# A nanobody across the helices and strands of a monooxygenase

How does a binder cover a surface where greasy side chains lie among charged and polar ones? Burying the former usually pays, while stripping water from the latter costs energy unless they find new partners. That was the problem posed by a site on the antibiotic biosynthesis monooxygenase from Pseudoxanthomonas.

The target sequence was: MYPDTPPTSVSYRYGLATFIKVQEGARDAFIDVLGEVATVACQTPGCLDYIISLVPGEPHGVFVTEFWRSIDDQRGALHRPEIVALIERCSPLIDRVEQRALEPVA

The starting nanobody was: EVQLVESGGGVVQPGGSLRLSCAASGFISDDYFVYWYRQAAGIERELIATISLRGTIKYVDSVKGRFTISRDNSENTMYLQMNSLRAEDTGLYYCARLDIDPFPSFYWGQGTLVTVSS

Co-folded model of the target and the binder:
């Protein structure tokens, strides 16, 4: 039995936390399209997590947490035509966006 | 960080024209989406024109043929040319952009008021 080569280190090098306030009545439609973004994004090399959450107390709020092997991998995903098309579908429903870049430490 | 400042709103008669400007300052990237929204009193904010990351331009039917969206990266400014204005075009007009580099960031302007009345 041969020892396996050391696994490629998977580390969260880059994170992004995004709060999105959607227009009144638009949250279900927004989440439907954003769910497609999450699916397609995590078929992209370097996507480690892409999680869409509701925010208690924020009836128009959607929170996205995403973690990537690198910022370049995230940037590459955002230039894919499939992702661009989905962003074009959901971005008209946005009222405002607040973001913070994250450096994972654990 | 990008800051957006709209200008060019005002009072105009029906049939008139206005050119809205949206000047971007701070960190400026070539990879971004452009959006113009409008909001009439008591109505939901409406996306009316876009430029996609790859330069594709789209309009809602109610403004198609009358409004022209554009951008000038040398001036870091986005524009909405509005011709043949109608009373129903009255509202607060917002520019917005989604910048991709160095990471995805969405920015709004504060809005500029357009009033179309005789």
């Amino acid at each position: 039995m041969y020892p396996d080569t050391p696994p490629t280190s998977v580390s969260y090098r880059y994170g992004l936390a995004t709060f999105i306030k959607v227009q009144e009545g638009a949250r279900d439609a927004f989440i439907d399209v954003l769910g497609e973004v999450a699916t397609v994004a995590c078929q992209t090399p370097g996507c480690l997590d892409y999680i869409i959450s509701l925010v208690p107390g924020e009836p128009h709020g959607v929170f996205v947490t995403e973690f990537w092997r690198s910022i370049d991998d995230q940037r590459g995903a955002l230039h894919r035509p499939e992702i661009v098309a989905l962003i074009e579908r959901c971005s008209p429903l946005i009222d405002r966006v607040e973001q913070r870049a994250l450096e994972p430490v654990a | 960080e990008v800051q957006l400042v709209e200008s060019g709103g005002g009072v105009v008669q029906p049939g008139g024209s206005l050119r809205l400007s949206c000047a971007a300052s701070g960190f400026i990237s070539d990879d971004y989406f452009v959006y113009w929204y409008r909001q009439a009193a008591g109505i939901e904010r409406e996306l009316i024109a876009t430029i996609s990351l790859r330069g594709t331009i789209k309009y809602v039917d109610s403004v198609k043929g009358r409004f022209t969206i554009s951008r000038d990266n040398s001036e870091n400014t986005m524009y909405l040319q509005m011709n043949s204005l109608r009373a129903e075009d009255t509202g607060l007009y917002y520019c917005a952009r989604l910048d991709i580099d160095p990471f995805p960031s969405f920015y709004w302007g504060q809005g500029t008021l357009v009033t179309v009345s005789s």

Every structure and outcome here came from computational prediction, and none was confirmed by experiment. Residues were numbered sequentially along each chain, without an antibody numbering scheme. Each mutant was made from the best design so far, the parent sequence, and its changes were kept only if it did better.

## The strand edge and the helical face

We began with F106R in CDR3, where the binder's phenylalanine rested against the target's Ile94 and Val97. Applied to the parent sequence, the change was predicted to disfavor binding. No reliable pose emerged, but a charged side chain probably suited that hydrophobic patch poorly.

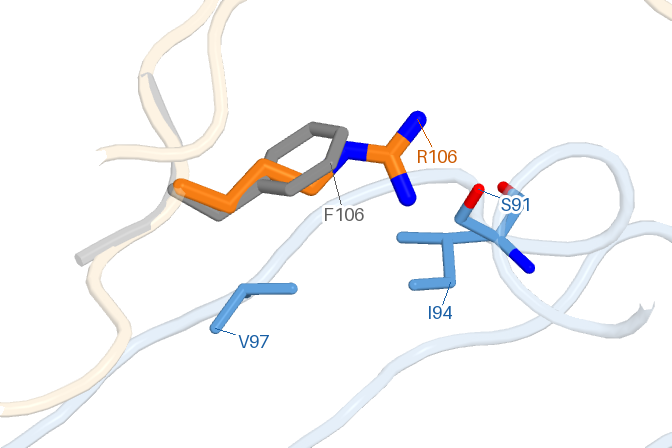
F106R is overlaid on the parent pose near target Ile94 and Val97, with the old side chain gray, the new one orange and target residues blue. In every panel, a dashed line is a polar contact in that particular model; the text follows the consensus of the predictions, so the two can differ.

Next came Y35T with R54L. Tyr35 in CDR1 had hydrogen-bonded to the target's Ser91, and Arg54 in CDR2 to the backbone of its His79. Following these changes, the target was expected to be bound less well. The pose was uncertain, and neither change could be blamed alone.

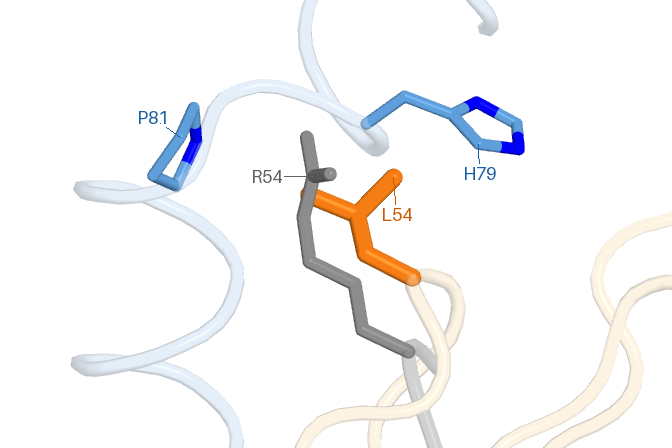
R54L is shown with target His79 and Pro81.

R54L was then paired with F103L, replacing a CDR3 ring that touched the target's Leu16. When these were introduced, predicted binding improved greatly, and this became the parent sequence. Leu54 lay against target Pro81 and Val84, and Leu103 against target Gln99, although binder Arg45 lost its salt bridge to target Asp95. Leucine plausibly suited the nonpolar helical patch, but the credit belonged to the pair. In hindsight, Y35T looked the likelier problem in the previous mutant.

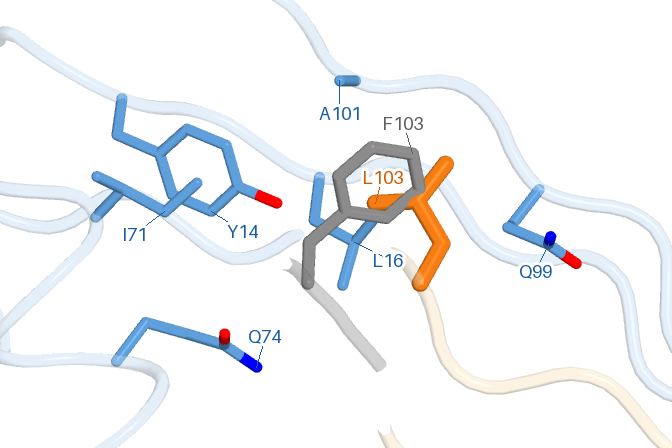
F103L is shown with target Leu16, Gln99 and Ala101.

## Around the target's Arg75

F33N and D101F came together. Phe33 in CDR1 had covered the target's Val84, Ile87 and Glu88, while Asp101 in CDR3 formed a salt bridge with its Arg75. Binding was expected to fall sharply. With no dependable pose, either the lost ring or the lost charge could have been responsible.

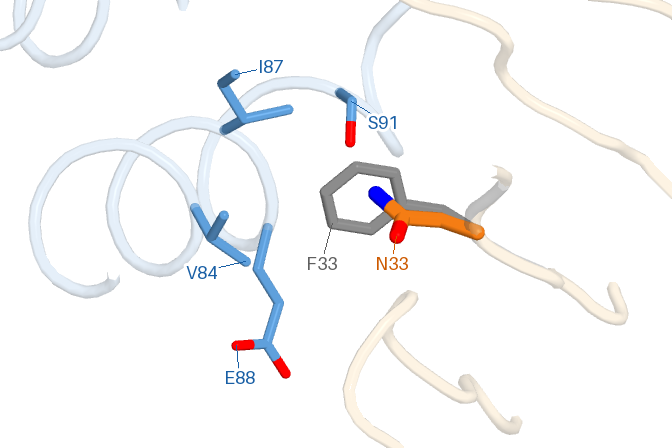
F33N is overlaid on the parent pose near target Val84, Ile87 and Glu88.

D101F was then tried alone, replacing that same partner of target Arg75. This mutant performed better in the prediction and became the parent sequence. Phe101 nestled against the target's Ile71, Arg75 and Leu78, while binder Asp31 took over the salt bridge. The ring apparently added packing without leaving the arginine unpaired, which pointed to F33N as the cause of the preceding loss.

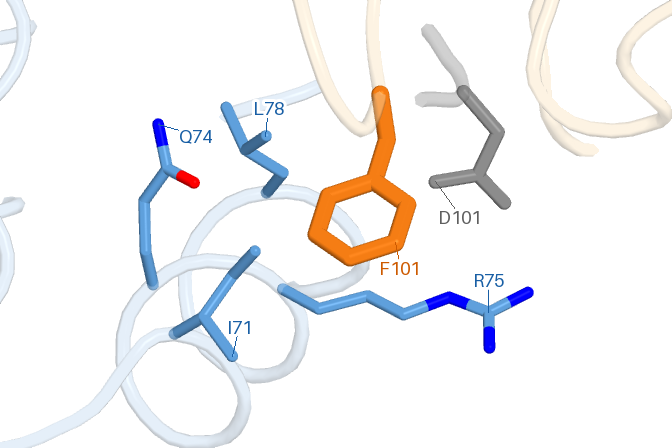
D101F is shown with target Ile71, Arg75 and Leu78.

D31T altered the CDR1 aspartate that now paired with target Arg75 and hydrogen-bonded to target His79. This mutant was predicted to bind far less tightly. It could not be placed with confidence, but neutral threonine presumably left the arginine without a countercharge.

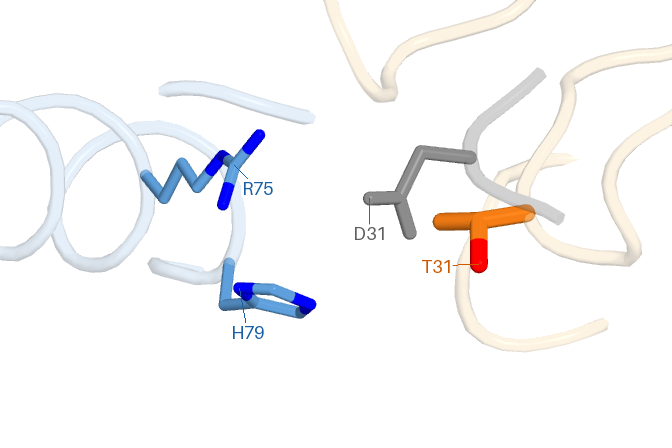
D31T is shown with target Arg75 and His79.

## CDR3 between strand and helix

F106L put leucine where the binder's ring met the target's Ile94 and Val97. In the model, it strongly disfavored binding. Leucine reached both residues, but binder Tyr35 and Tyr37 lost contacts with target Pro92. Since arginine had also fared poorly, the ring's size and shape probably mattered along with its greasiness.

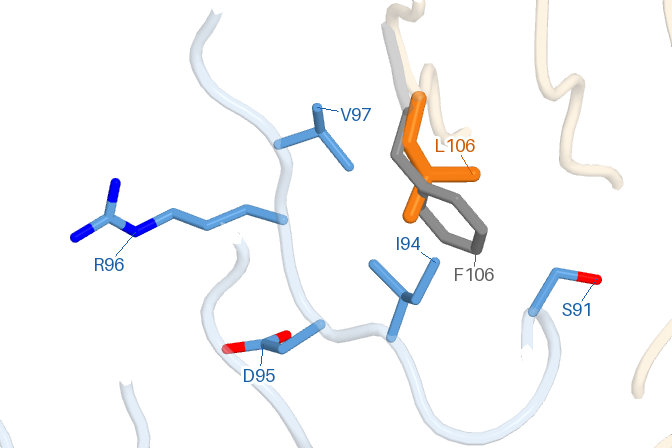
F106L is shown with target Ile94 and Val97.

D31T returned alongside P104S. Asp31 had engaged target Arg75 and His79, while Pro104 touched target Leu16, Val97 and Gln99, also bonding to the glutamine through its backbone. The target was expected to be bound less well. Thr31 only grazed His79, and Ser104 retained only Gln99, suggesting losses of both charge pairing and nonpolar packing. The contacts did not explain why the drop was milder than with D31T alone.

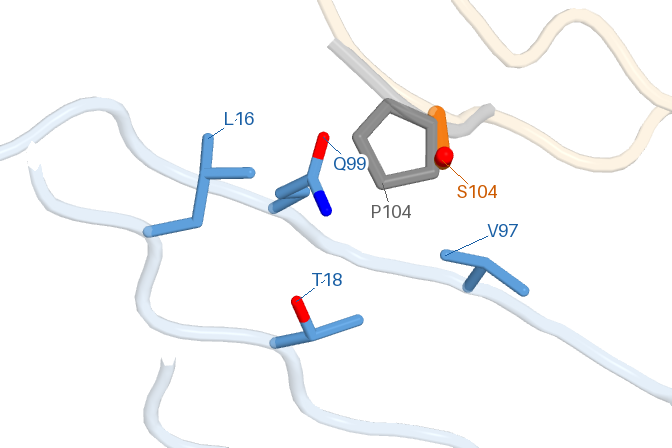
P104S is shown with target Leu16, Val97 and Gln99.

I100N placed an amide where the binder's isoleucine leaned on the target's Leu78. When it was introduced, predicted binding was greatly weakened. The nanobody shifted, Asn100 hydrogen-bonded to the backbone of target Ala101, and binder Asp31 lost its salt bridge. A hydrophobic side chain here seemed to help seat the loop.

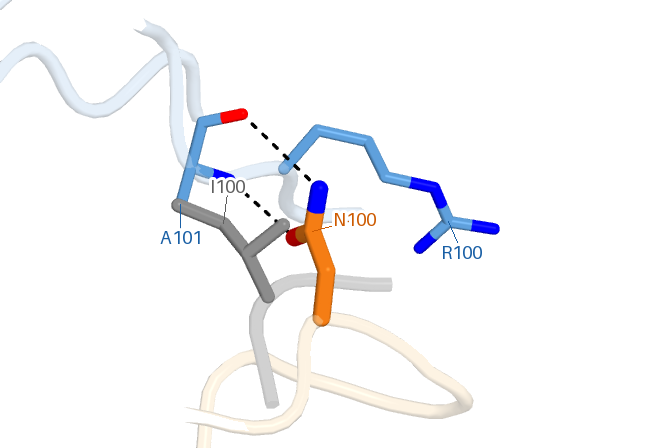
I100N is shown near target Arg100 and Ala101, with the old binder overlaid on the new pose.

L98W came with F101E. Binder Leu98 had only brushed the target's Ile87 and Ser91, whereas Phe101 contacted its Ile71, Arg75 and Leu78. Binding was expected to decrease steeply. In a shifted pose, Trp98 reached target Leu78, Ile87 and Gln99, and Glu101 paired with Arg75. However, binder Asp31 lost that salt bridge and binder Phe33 lost part of its packing, so the new contacts may have displaced more useful ones.

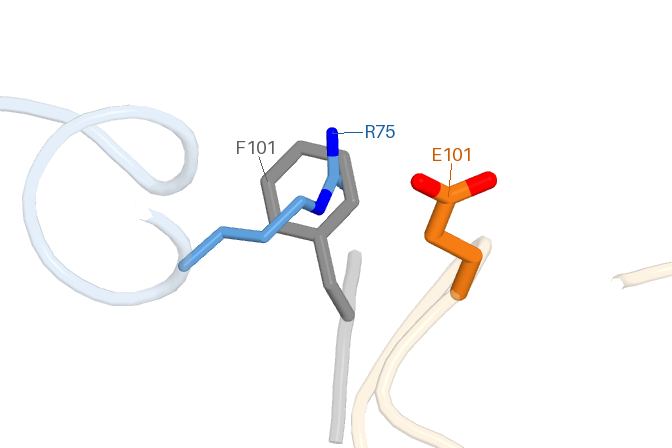
F101E is shown near target Arg75, with the old binder overlaid on the new pose.

S105R was combined with F106L. Binder Ser105 had hydrogen-bonded to the target's Gln99, and Phe106 had covered its Ile94 and Val97. In the prediction, this mutant performed far worse than the parent sequence. Arg105 scarcely reached Gln99, and Leu106 kept only Ile94. F106L had been costly alone, so the arginine's share remained unclear.

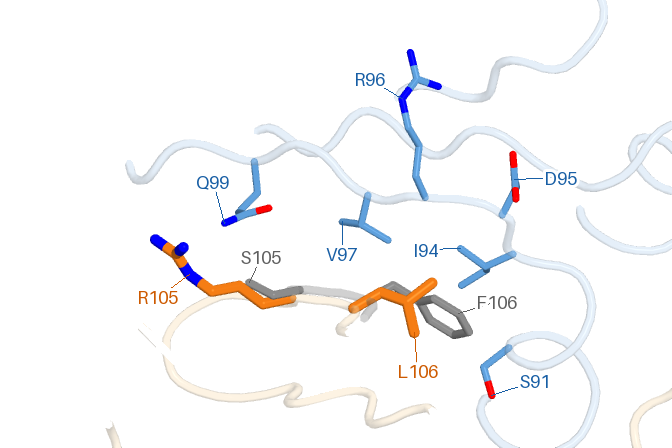
F106L and S105R are shown with target Ile94, Val97 and Gln99.

## The helical patches and neighboring strand

L54V shortened the CDR2 side chain lying on the target's Pro81 and Val84. The mutant was predicted to bind less tightly. Valine kept Val84 but lost Pro81, suggesting that leucine's reach was useful.

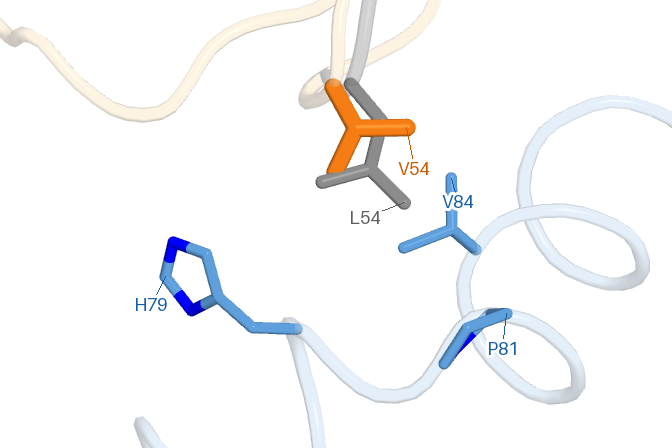
L54V is shown with target Pro81 and Val84.

F101E was next paired with L103Q. Binder Phe101 had sat against target Ile71, Arg75 and Leu78, and Leu103 against target Gln99 and Ala101. Together the changes strongly disfavored modelled binding. The pose moved, leaving Glu101 touching Arg75 without a salt bridge and Gln103 touching Ala101. Both glutamate mutants had lost the salt bridge from binder Asp31, perhaps through competition between the acids, though neither isolated F101E.

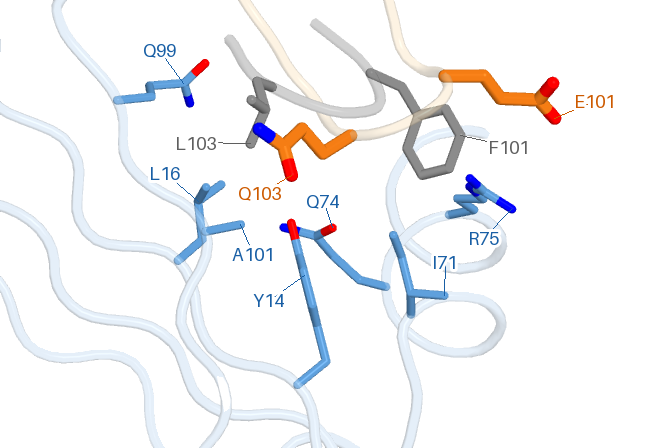
L103Q and F101E are shown with target Ile71, Arg75, Gln99 and Ala101.

I100F put a ring in place of the binder isoleucine beside target Leu78. Following this change, weaker binding was predicted. Phe100 touched the target's Leu78 and Ile87, but binder Phe101 lost target Ile71. The extra bulk may have disturbed its neighbor.

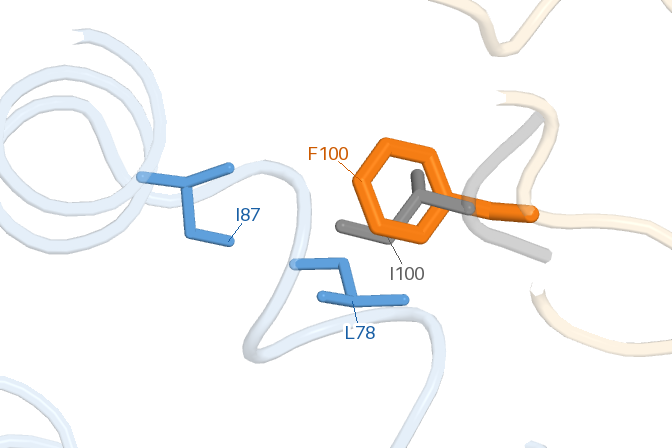
I100F is shown with target Leu78 and Ile87.

F33Y added a hydroxyl to the CDR1 ring covering the target's Val84, Ile87 and Glu88. When it was introduced, predicted binding improved, and the mutant became the parent sequence. Tyr33 kept the same partners, and binder Ser52 gained contact with Glu88. The hydroxyl may have suited this partly polar patch, but no new hydrogen bond explained the gain.

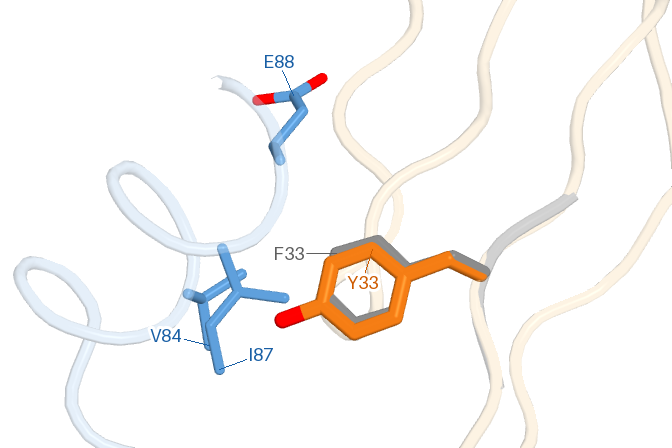
F33Y is shown with target Val84, Ile87 and Glu88.

L103I moved the branch point of the CDR3 side chain touching target Gln99 and Ala101. Binding was expected to decrease. Isoleucine retained only Gln99, so branching nearer the backbone probably fitted this strand less well.

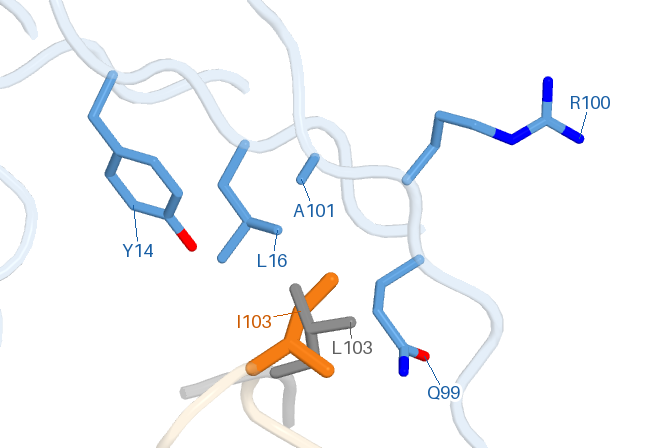
L103I is shown with target Gln99 and Ala101.

S105I replaced the binder serine that hydrogen-bonded to target Gln99. This mutant was predicted to bind much less tightly. No trustworthy pose resulted, but together with the earlier arginine substitution, it suggested a preference for a small polar side chain.

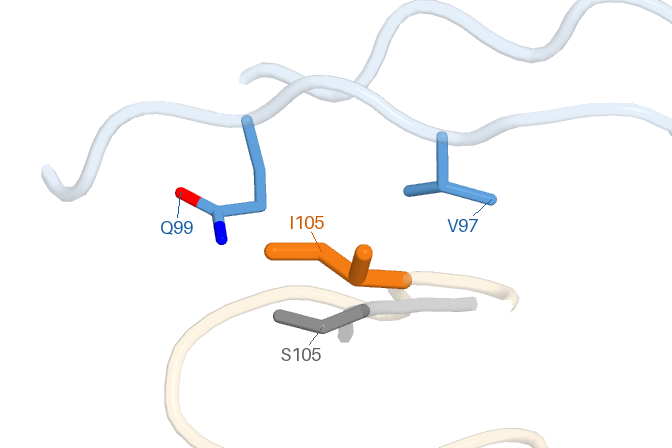
S105I is overlaid on the parent pose near target Val97 and Gln99.

## The whole interface

The best design carried F33Y, R54L, D101F and F103L. Its interface was modelled confidently, and it was predicted to bind far better than the starting nanobody.

Its sequence was: EVQLVESGGGVVQPGGSLRLSCAASGFISDDYYVYWYRQAAGIERELIATISLLGTIKYVDSVKGRFTISRDNSENTMYLQMNSLRAEDTGLYYCARLDIFPLPSFYWGQGTLVTVSS

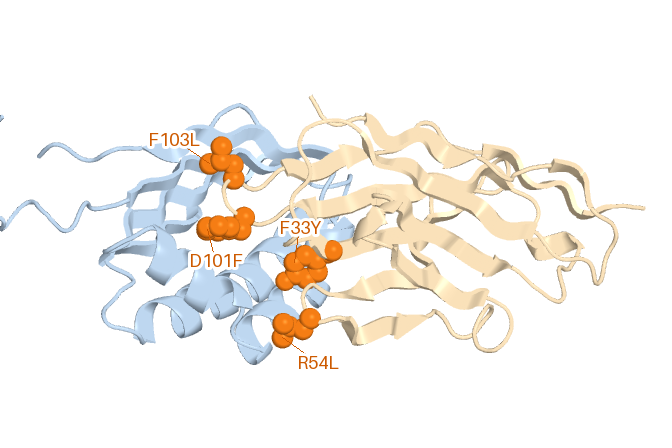
The final complex is shown with the target pale blue, the binder pale orange and the side chains that differ from the start as orange spheres.

So what did this target want? Along its helices, the predictions favored an aromatic ring at binder position 33, preferably tyrosine, with leucine at 54, isoleucine at 100 and phenylalanine at 101. They also favored binder Asp31 as the partner for target Arg75 and, less certainly, binder Tyr35 beside target Ser91.

Toward the strands, they favored leucine at binder position 103, the small hydrogen-bonding serine at 105, a full phenylalanine ring at 106 and probably proline at 104. They disfavored polar replacements on hydrophobic patches, trimming the side chains at 54 or 106, and adding bulk at 100 or 105. A new contact was no guarantee of better predicted binding when established ones were lost along the way.